# Editing a nanobody against an HTH hxlR-type domain-containing protein

The target is an HTH hxlR-type domain-containing protein from Pseudomonadota.

Target sequence: MKRKSLEHFNCSWAQAAEAVGDKWSIMIIRDAFYGVKTFSAFVKSIGIAKNILTQRLEHLQKHEIIEKRPVGLGSSRFEYCLTEKGFALFPAIIALGQWGDKWIFGEGKEPLIVVDMESKQPLEQVSVKASDGRKLSLRDITFVAGEGASENTQKTADEISKFW

Starting nanobody, numbered sequentially along the chain: QVQLQESGGGLVQAGGSLRLSCAASGSTSGINYYGWYRQAPGKQRELVAVIYSRRTEYADSVKGRFTISRDNAKNTVYLQMDSLRPEDTAVYYCNAPPVGSDDDLYWGQGTQVTVSS

Predicted starting complex, target first:
């Protein structure tokens, strides 16, 4: 079945899913955080087929998540680097990994533990907080249409707020 | 596969200007980096200017004098060189590596720029 594009949705989550919401894109971005930078290194670290890696890197470049840069001045070698936009995904990638640790592997069976470099302690669970610092759960949030809302988005926001 | 063709070089007096072009053809869909490099006789190839999707960078020796730009519809990158000096004499190469190359140089054949005093 042919996958539909989300590029025309007036929805931040649809746009994010289009840009980075496939398994290979998530893995490439995660490995880029770990310092993987070359095509051959991505193939080795992920075990991804070369043609699929090509397609995903082209996709991530189109969405300005990753870019190809020379290693240094005058270098004949190139590497794939996260952009500022790509680095901004860091909290989301960490939260996704923490979710996988808990619900797929289980406590005490995590394959790889991300720690604070200074303290060597595991990271605190990523959480949703109000502007005043209160930790929020799903029951503590609602949705309002923003300045970028289409008419359909405004209608959706009104309907979601009634449900809560 | 990507093919690169530089043009626009020539002989120019110091203080003059030249505009170099680099046309990319072939499998260009994965290119988001274009660089201009130069190599003077007896010296190593050095970076002159690069353009990414949203930003440009320049070697200190050319800042304020050279401008890199791109035309995505034509798959072409340009180097506008103003206030040329004899030290700018070199063969100028463009570089536009596609996705999939780790070590390969995707260079054009180069275009000679000669600045006379």
């Amino acid at each position: 079945m042919k996958r539909k594009s989300l590029e025309h949705f007036n929805c931040s989550w649809a746009q994010a899913a289009e840009a980075v919401g496939d398994k290979w894109s998530i893995m490439i971005i995660r490995d880029a955080f770990y310092g993987v930078k070359t095509f051959s290194a991505f193939v080795k670290s992920i075990g991804i087929a070369k043609n699929i890696l090509t397609q995903r890197l082209e996709h991530l470049q189109k969405h300005e998540i990753i870019e190809k840069r020379p290693v240094g001045l005058g270098s004949s070698r190139f590497e794939y680097c996260l952009t500022e936009k790509g680095f901004a995904l860091f909290p989301a990638i960490i939260a996704l990994g923490q979710w996988g640790d808990k619900w797929i592997f289980g406590e005490g069976k995590e394959p790889l533990i991300v720690v604070d470099m200074e303290s060597k302690q595991p990271l605190e669970q990523v959480s949703v907080k109000a502007s005043d610092g209160r930790k929020l759960s799903l029951r503590d949030i609602t949705f309002v249409a923003g300045e970028g809302a289409s008419e359909n988005t405004q209608k959706t926001a009104d309907e979601i707020s009634k449900f809560w | 596969q990507v093919q690169l063709q530089e043009s626009g070089g020539g002989l120019v007096q110091a203080g003059g200007s030249l505009r170099l072009s680099c046309a990319a053809s072939g499998s260009t869909s994965g290119i988001n980096y274009y660089g201009w490099y130069r190599q003077a006789p007896g010296k190593q190839r050095e970076l002159v200017a690069v353009i990414y999707s949203r930003r440009t960078e320049y070697a200190d020796s050319v800042k304020g004098r050279f401008t890199i730009s791109r035309d995505n519809a034509k798959n072409t990158v340009y180097l506008q060189m103003d206030s040329l000096r004899p030290e700018d004499t070199a063969v100028y190469y463009c570089n536009a590596p596609p996705v999939g190359s780790d070590d390969d140089l995707y260079w054009g054949q180069g275009t000679q720029v000669t600045v006379s005093s």

All structures and binding effects described here are computed, not measured.

## S to F at position 29

In silico, S to F at position 29 should raise affinity for the target. The starting nanobody has no reliable docking position, whereas this candidate settles with its CDR1 residue F29 against target E58, H59 and K62. The ring probably supplies nonpolar surface that serine lacks. This becomes the parent sequence.

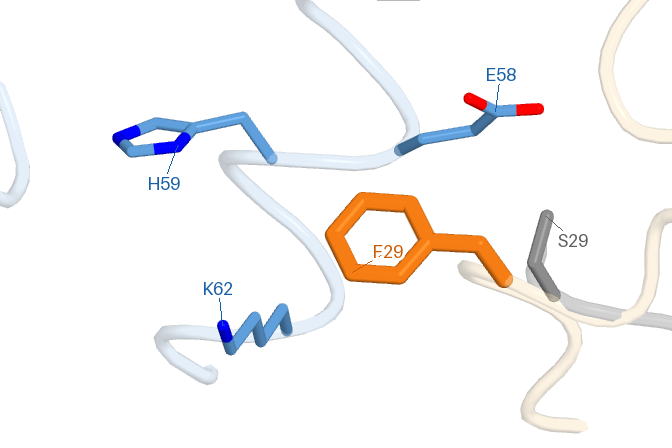
S to F at position 29 beside target E58, H59 and K62, with the old side chain gray, the new one orange and target residues blue. Each close-up shows one of several predicted models, with close polar atoms joined by dashes; some don't hold up in repeat predictions, and the text doesn't count them.

## E to S at position 57, S to G at 101, L to I at 105

These edits may render the binder far less potent than the parent sequence. In the parent, CDR2 residue E57 touches target L73, while in CDR3, S101 makes a backbone hydrogen bond to target K68 and L105 rests on target S76 and F78. The candidate cannot be placed reliably, and no single edit can be blamed.

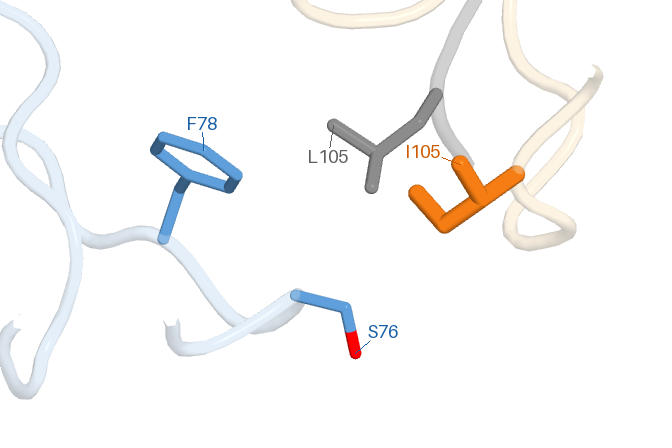
L to I at position 105, overlaid on the parent's pose near target S76 and F78.

## S to D at position 53

With S to D at position 53, predicted affinity falls. CDR2 residue S53 hydrogen-bonds to target E67. Aspartate would put a negative charge beside that glutamate, which may explain why docking becomes uncertain.

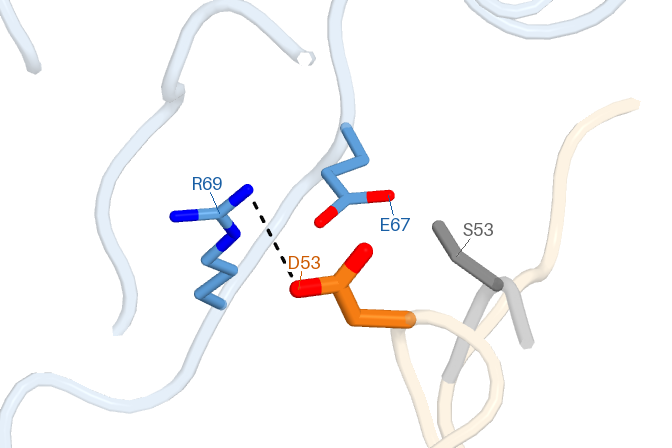
S to D at position 53 near target E67 and R69.

## N to F at position 32

With N to F at position 32, modelled binding weakens. CDR1 residue N32 lies against target E67, and the candidate has no dependable pose. The larger ring may fit poorly with the surrounding loops as they stand.

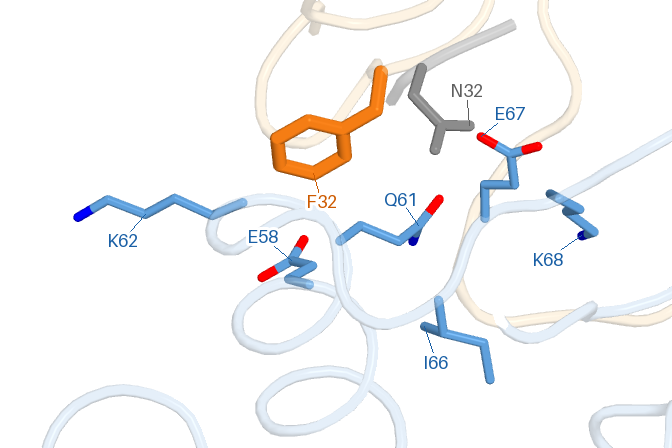
N to F at position 32 near target E58, Q61, K62 and E67.

## F to S at position 29, N to A at 32, Y to D at 33

Once these edits are in the sequence, affinity is expected to be much lower. They remove the ring of F29, the side chain of N32 that meets target E67, and the ring of Y33 that covers target P70 and F78. Stripping so much surface from CDR1 plausibly accounts for the loss of a credible pose.

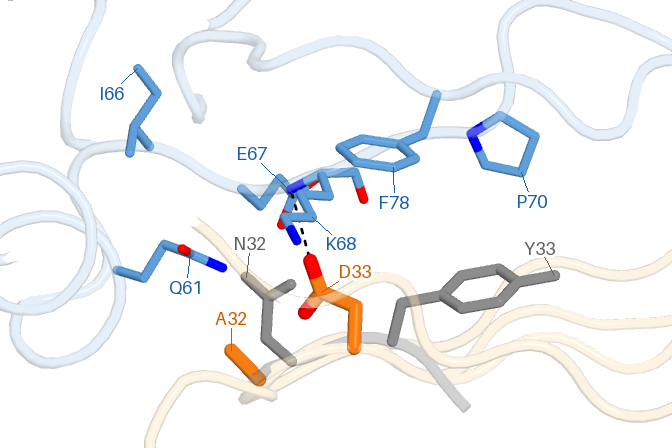
N to A at position 32 and Y to D at 33 near target E67, P70 and F78.

## L to Q at position 105

L to Q at position 105 appears detrimental to predicted binding. Leucine lies against target S76 and F78, and the candidate's placement is uncertain. A polar amide is probably a poorer partner for the F78 ring.

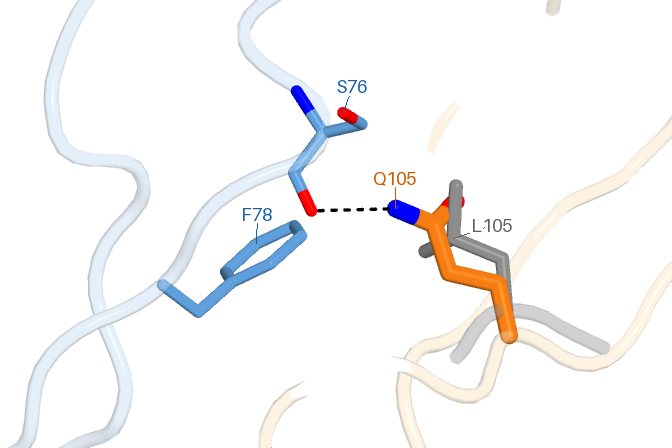
L to Q at position 105 beside target S76 and F78.

## N to F at position 32, S to T at 53, S to Q at 101

In silico, these edits should raise affinity. Binder F32 lies along target E58, Q61 and K62, where N32 met E67. Binder T53 trades serine's bond to target E67 for one to the Q61 backbone and touches E64, while Q101 keeps the backbone bond to target K68. Elsewhere, binder R54 reaches target E64, F29 gains T54 but loses K62, and G30 loses its bond to Q61.

Since F32 alone is unfavorable, its value seems to depend on its companions. All three edits enter the parent sequence.

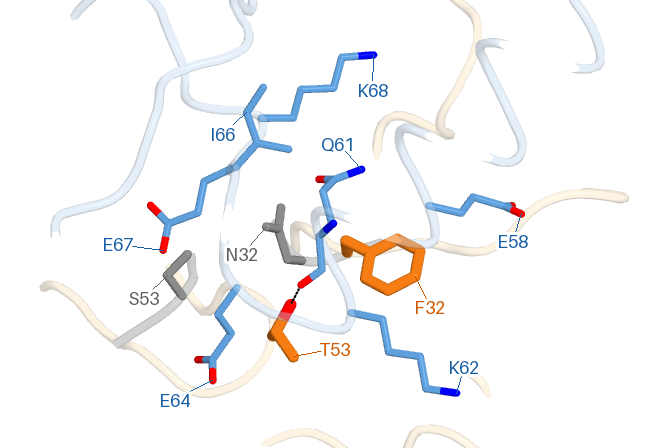
N to F at position 32 and S to T at 53 near target E58, Q61, K62 and E64.

## P to G at position 98

P to G at position 98 may render the binder more potent than the parent sequence. Both residues make a backbone hydrogen bond to target K68, so the benefit seems indirect, perhaps arising from a more pliable CDR3. Binder Q101 now touches target F39 and hydrogen-bonds to K50, although F29 and V99 leave target T54 and D102 loses its bond to the F39 backbone. G98 is carried forward.

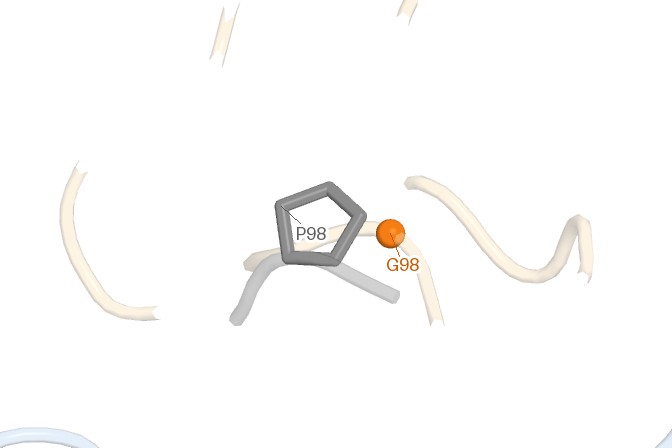
P to G at position 98, with no target residue close enough to draw.

## L to F at position 105

With L to F at position 105, computed affinity falls sharply and docking becomes unreliable. Phenylalanine is nonpolar like leucine, but its rigid ring may not fit against target S76 and F78.

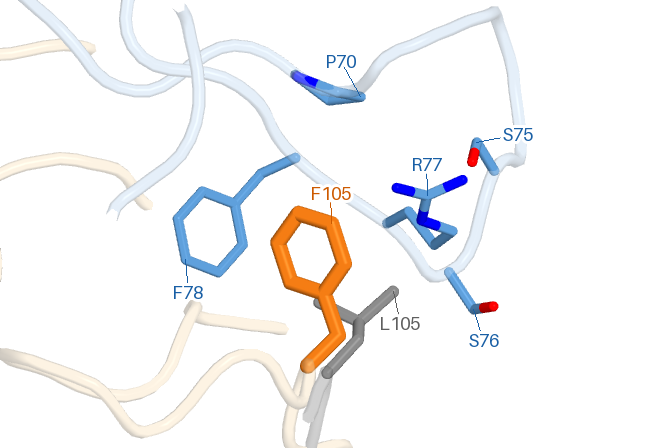
L to F at position 105 near target P70, S76 and F78.

## Q to W at position 101

With Q to W at position 101, modelled binding weakens greatly. Glutamine fits against target F39 and K50 and hydrogen-bonds to the lysine. Tryptophan lacks the accepting oxygen and is probably too bulky, and no clear pose emerges.

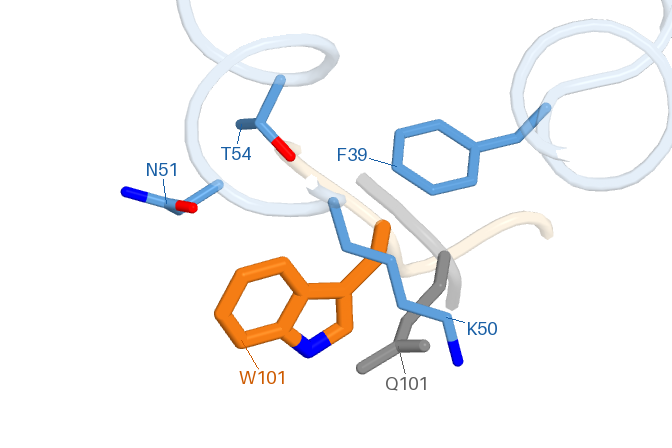
Q to W at position 101 near target F39, K50 and T54.

## L to H at position 105

Once L to H at position 105 is in the sequence, predicted affinity is much lower, with no trustworthy pose. Histidine brings both polarity and a rigid ring to target S76 and F78, features that glutamine and phenylalanine each suggest are unwelcome.

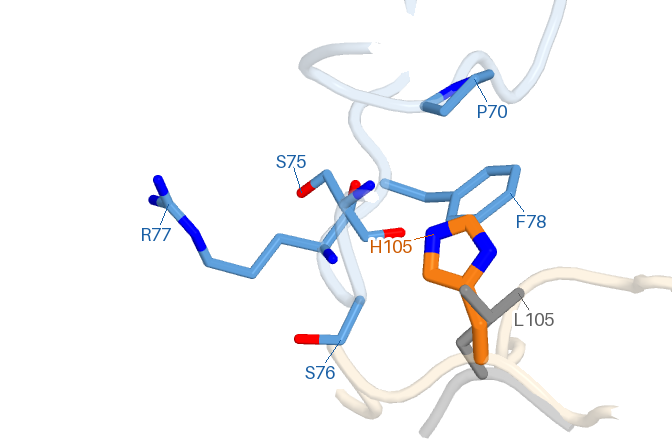
L to H at position 105, overlaid on the parent's pose near target S76 and F78.

## T to Y at position 53, R to V at 55, L to R at 105

This combination appears highly detrimental to modelled binding. Tyrosine adds bulk where T53 meets target Q61, K62 and E64. Valine removes the salt bridge from binder R55 to target E67, though also a like-charge approach to R69. Arginine puts a charge where L105 meets target F78. Any of these could underlie the uncertain docking.

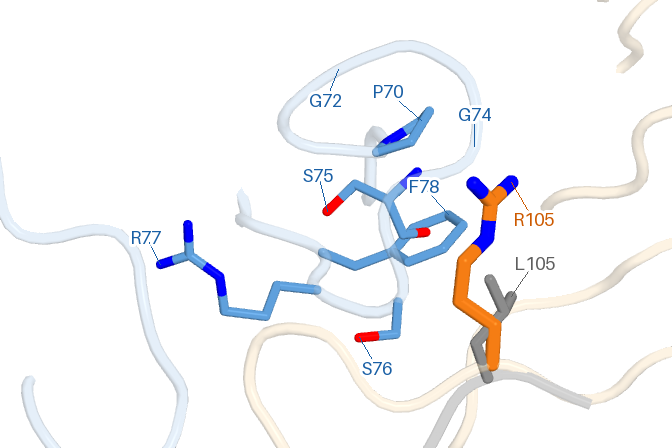
L to R at position 105, overlaid on the parent's pose near target S76, R77 and F78.

## F to N at position 32

In silico, F to N at position 32 should greatly lower affinity. Asparagine hydrogen-bonds to target Q61 and touches E67 but gives up the ring's contacts with E58 and K62. Binder T53 loses its hold on target Q61 and K62, and R54 leaves E64. New contacts, including binder V50 with target L73, apparently do not compensate. In this parent, the ring seems to support CDR2's position as well.

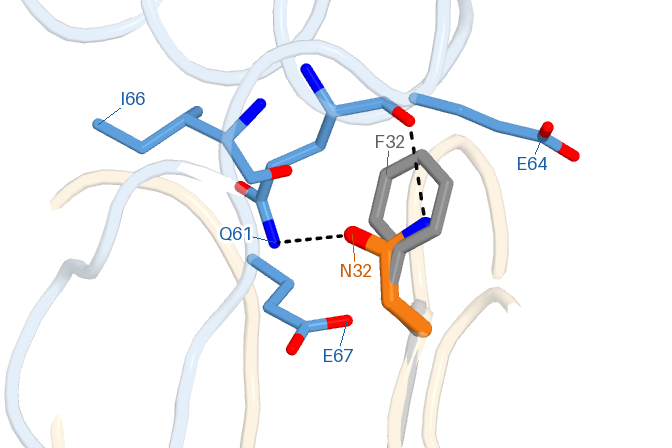
F to N at position 32, with the parent overlaid on the new pose near target Q61, E64 and E67.

## G to H at position 100

G to H at position 100 may render the binder far less potent than the parent sequence. This CDR3 glycine only grazes target F39, T54, K68 and Y80, yet the candidate lacks a reliable pose. There may be no room for a ring, or the loop may need glycine's backbone freedom.

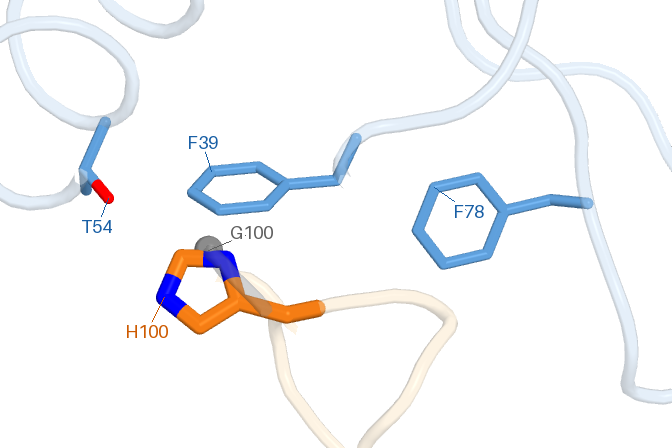
G to H at position 100 near target F39, T54 and F78.

## F to T at position 32

With F to T at position 32, predicted affinity falls steeply. Threonine retains target Q61 but loses E58 and K62. As with asparagine, binder T53 and R54 shed contacts despite gains elsewhere, suggesting that a short side chain cannot replace the ring.

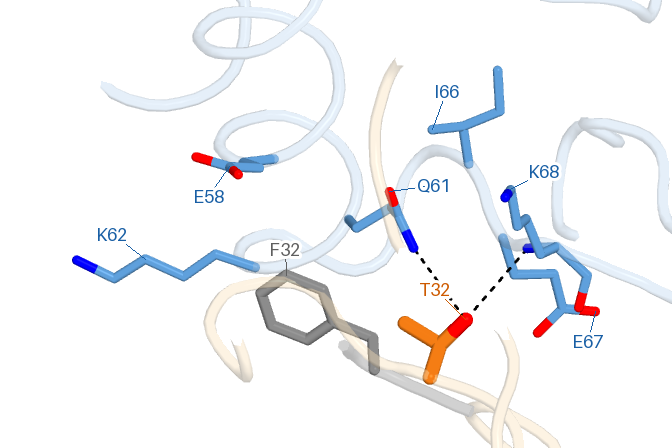
F to T at position 32 near target E58, Q61 and K62.

## F to N at position 32, T to N at 53, Q to D at 101

With these edits, computed binding weakens greatly and the pose is uncertain. Losing F32 is already costly alone. Asparagine may also disturb the fit of position 53 at target Q61, and aspartate may fall short of K50, but neither effect is isolated.

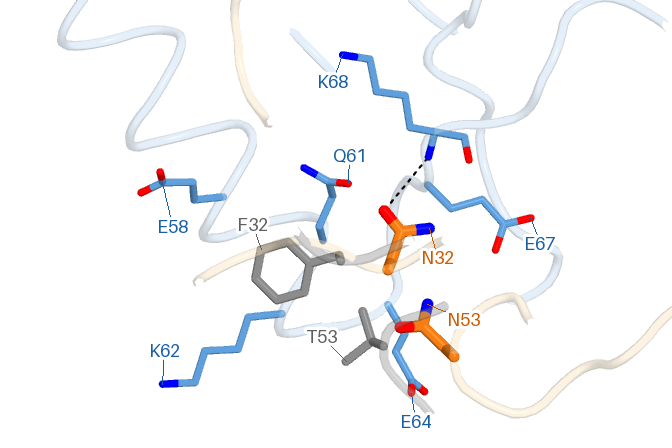
F to N at position 32 and T to N at 53 near target Q61, K62 and E64.

## G to A at position 30, Y to E at 33, Y to Q at 52

Once these edits are in the sequence, affinity is expected to be much lower. Binder G30 only brushes target E58, but Y33 covers target P70 and F78, and Y52 lies along E67 and R69. Losing both rings is a plausible, unproven cause of the unreliable docking.

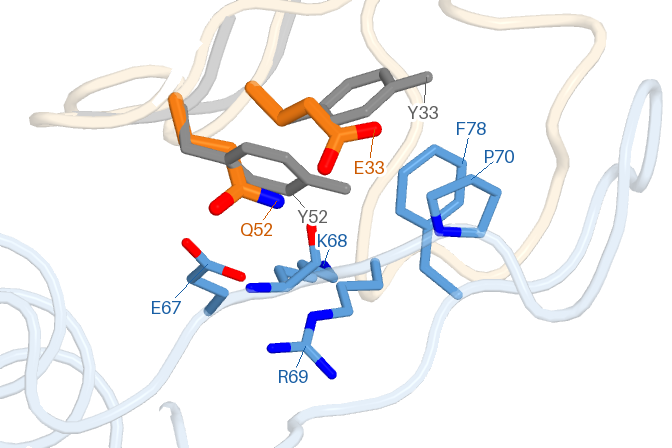
Y to E at position 33 and Y to Q at 52, overlaid on the parent's pose near target E67, R69, P70 and F78.

## F to Y at position 32, V to A at 99, L to M at 105

These edits appear beneficial to predicted binding. Y32 keeps the ring's contacts and adds a hydrogen bond to target E58. A99, like valine, hardly meets target K68. The flexible, nonpolar M105 retains target S76 and F78 and adds a backbone-to-backbone bond with S76. Binder G30 and G100 gain backbone bonds to target Q61 and K68 respectively, and F29 regains T54, while Q101 loses its bond to K50. The edits share the credit, and all are kept.

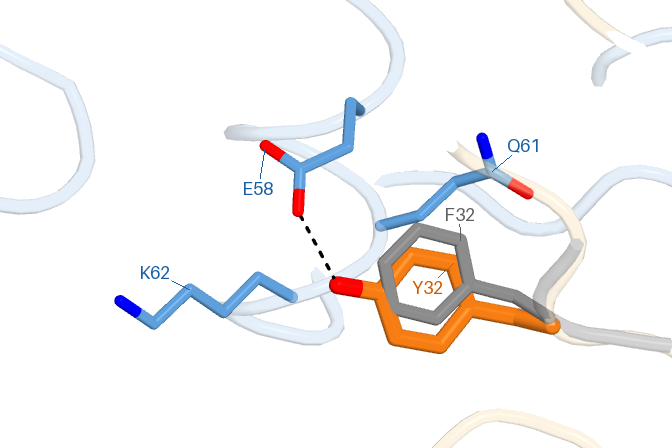
F to Y at position 32 beside target E58, Q61 and K62.

## The resulting design

This last candidate is the best overall, with a confidently modelled interface and far stronger predicted binding than the start.

Final sequence: QVQLQESGGGLVQAGGSLRLSCAASGSTFGIYYYGWYRQAPGKQRELVAVIYTRRTEYADSVKGRFTISRDNAKNTVYLQMDSLRPEDTAVYYCNAPGAGQDDDMYWGQGTQVTVSS

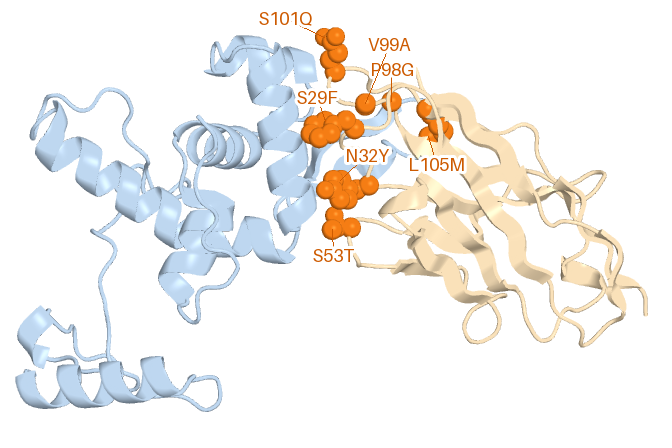
The final complex, with the target pale blue, the binder pale orange and side chains that differ from the start as orange spheres.

## What the target wants from a binder

The predictions favor aromatic residues at binder positions 29 and 32, against the target's helical surface at T54, E58, Q61 and K62. The ring at 32 helps only in a suitable context, here alongside T53 and Q101. Binder Y33 and Y52 cover target P70, F78, E67 and R69, although neither is tested alone. In CDR2, a small hydroxyl-bearing residue suits position 53, while R54 and R55 form salt bridges with target E64 and E67.

In CDR3, the predictions favor glycine at 98 and 100, whose backbones bond to target K68, glutamine at 101 beside target F39, and leucine or methionine at 105 against target S76 and F78. The unedited binder residues D103 and D104 pair with target K68 and R77.

The models disfavor aspartate at 53, bulky rings at 100 and 101, polar or aromatic side chains at 105, and short side chains at 32 once the ring is established there.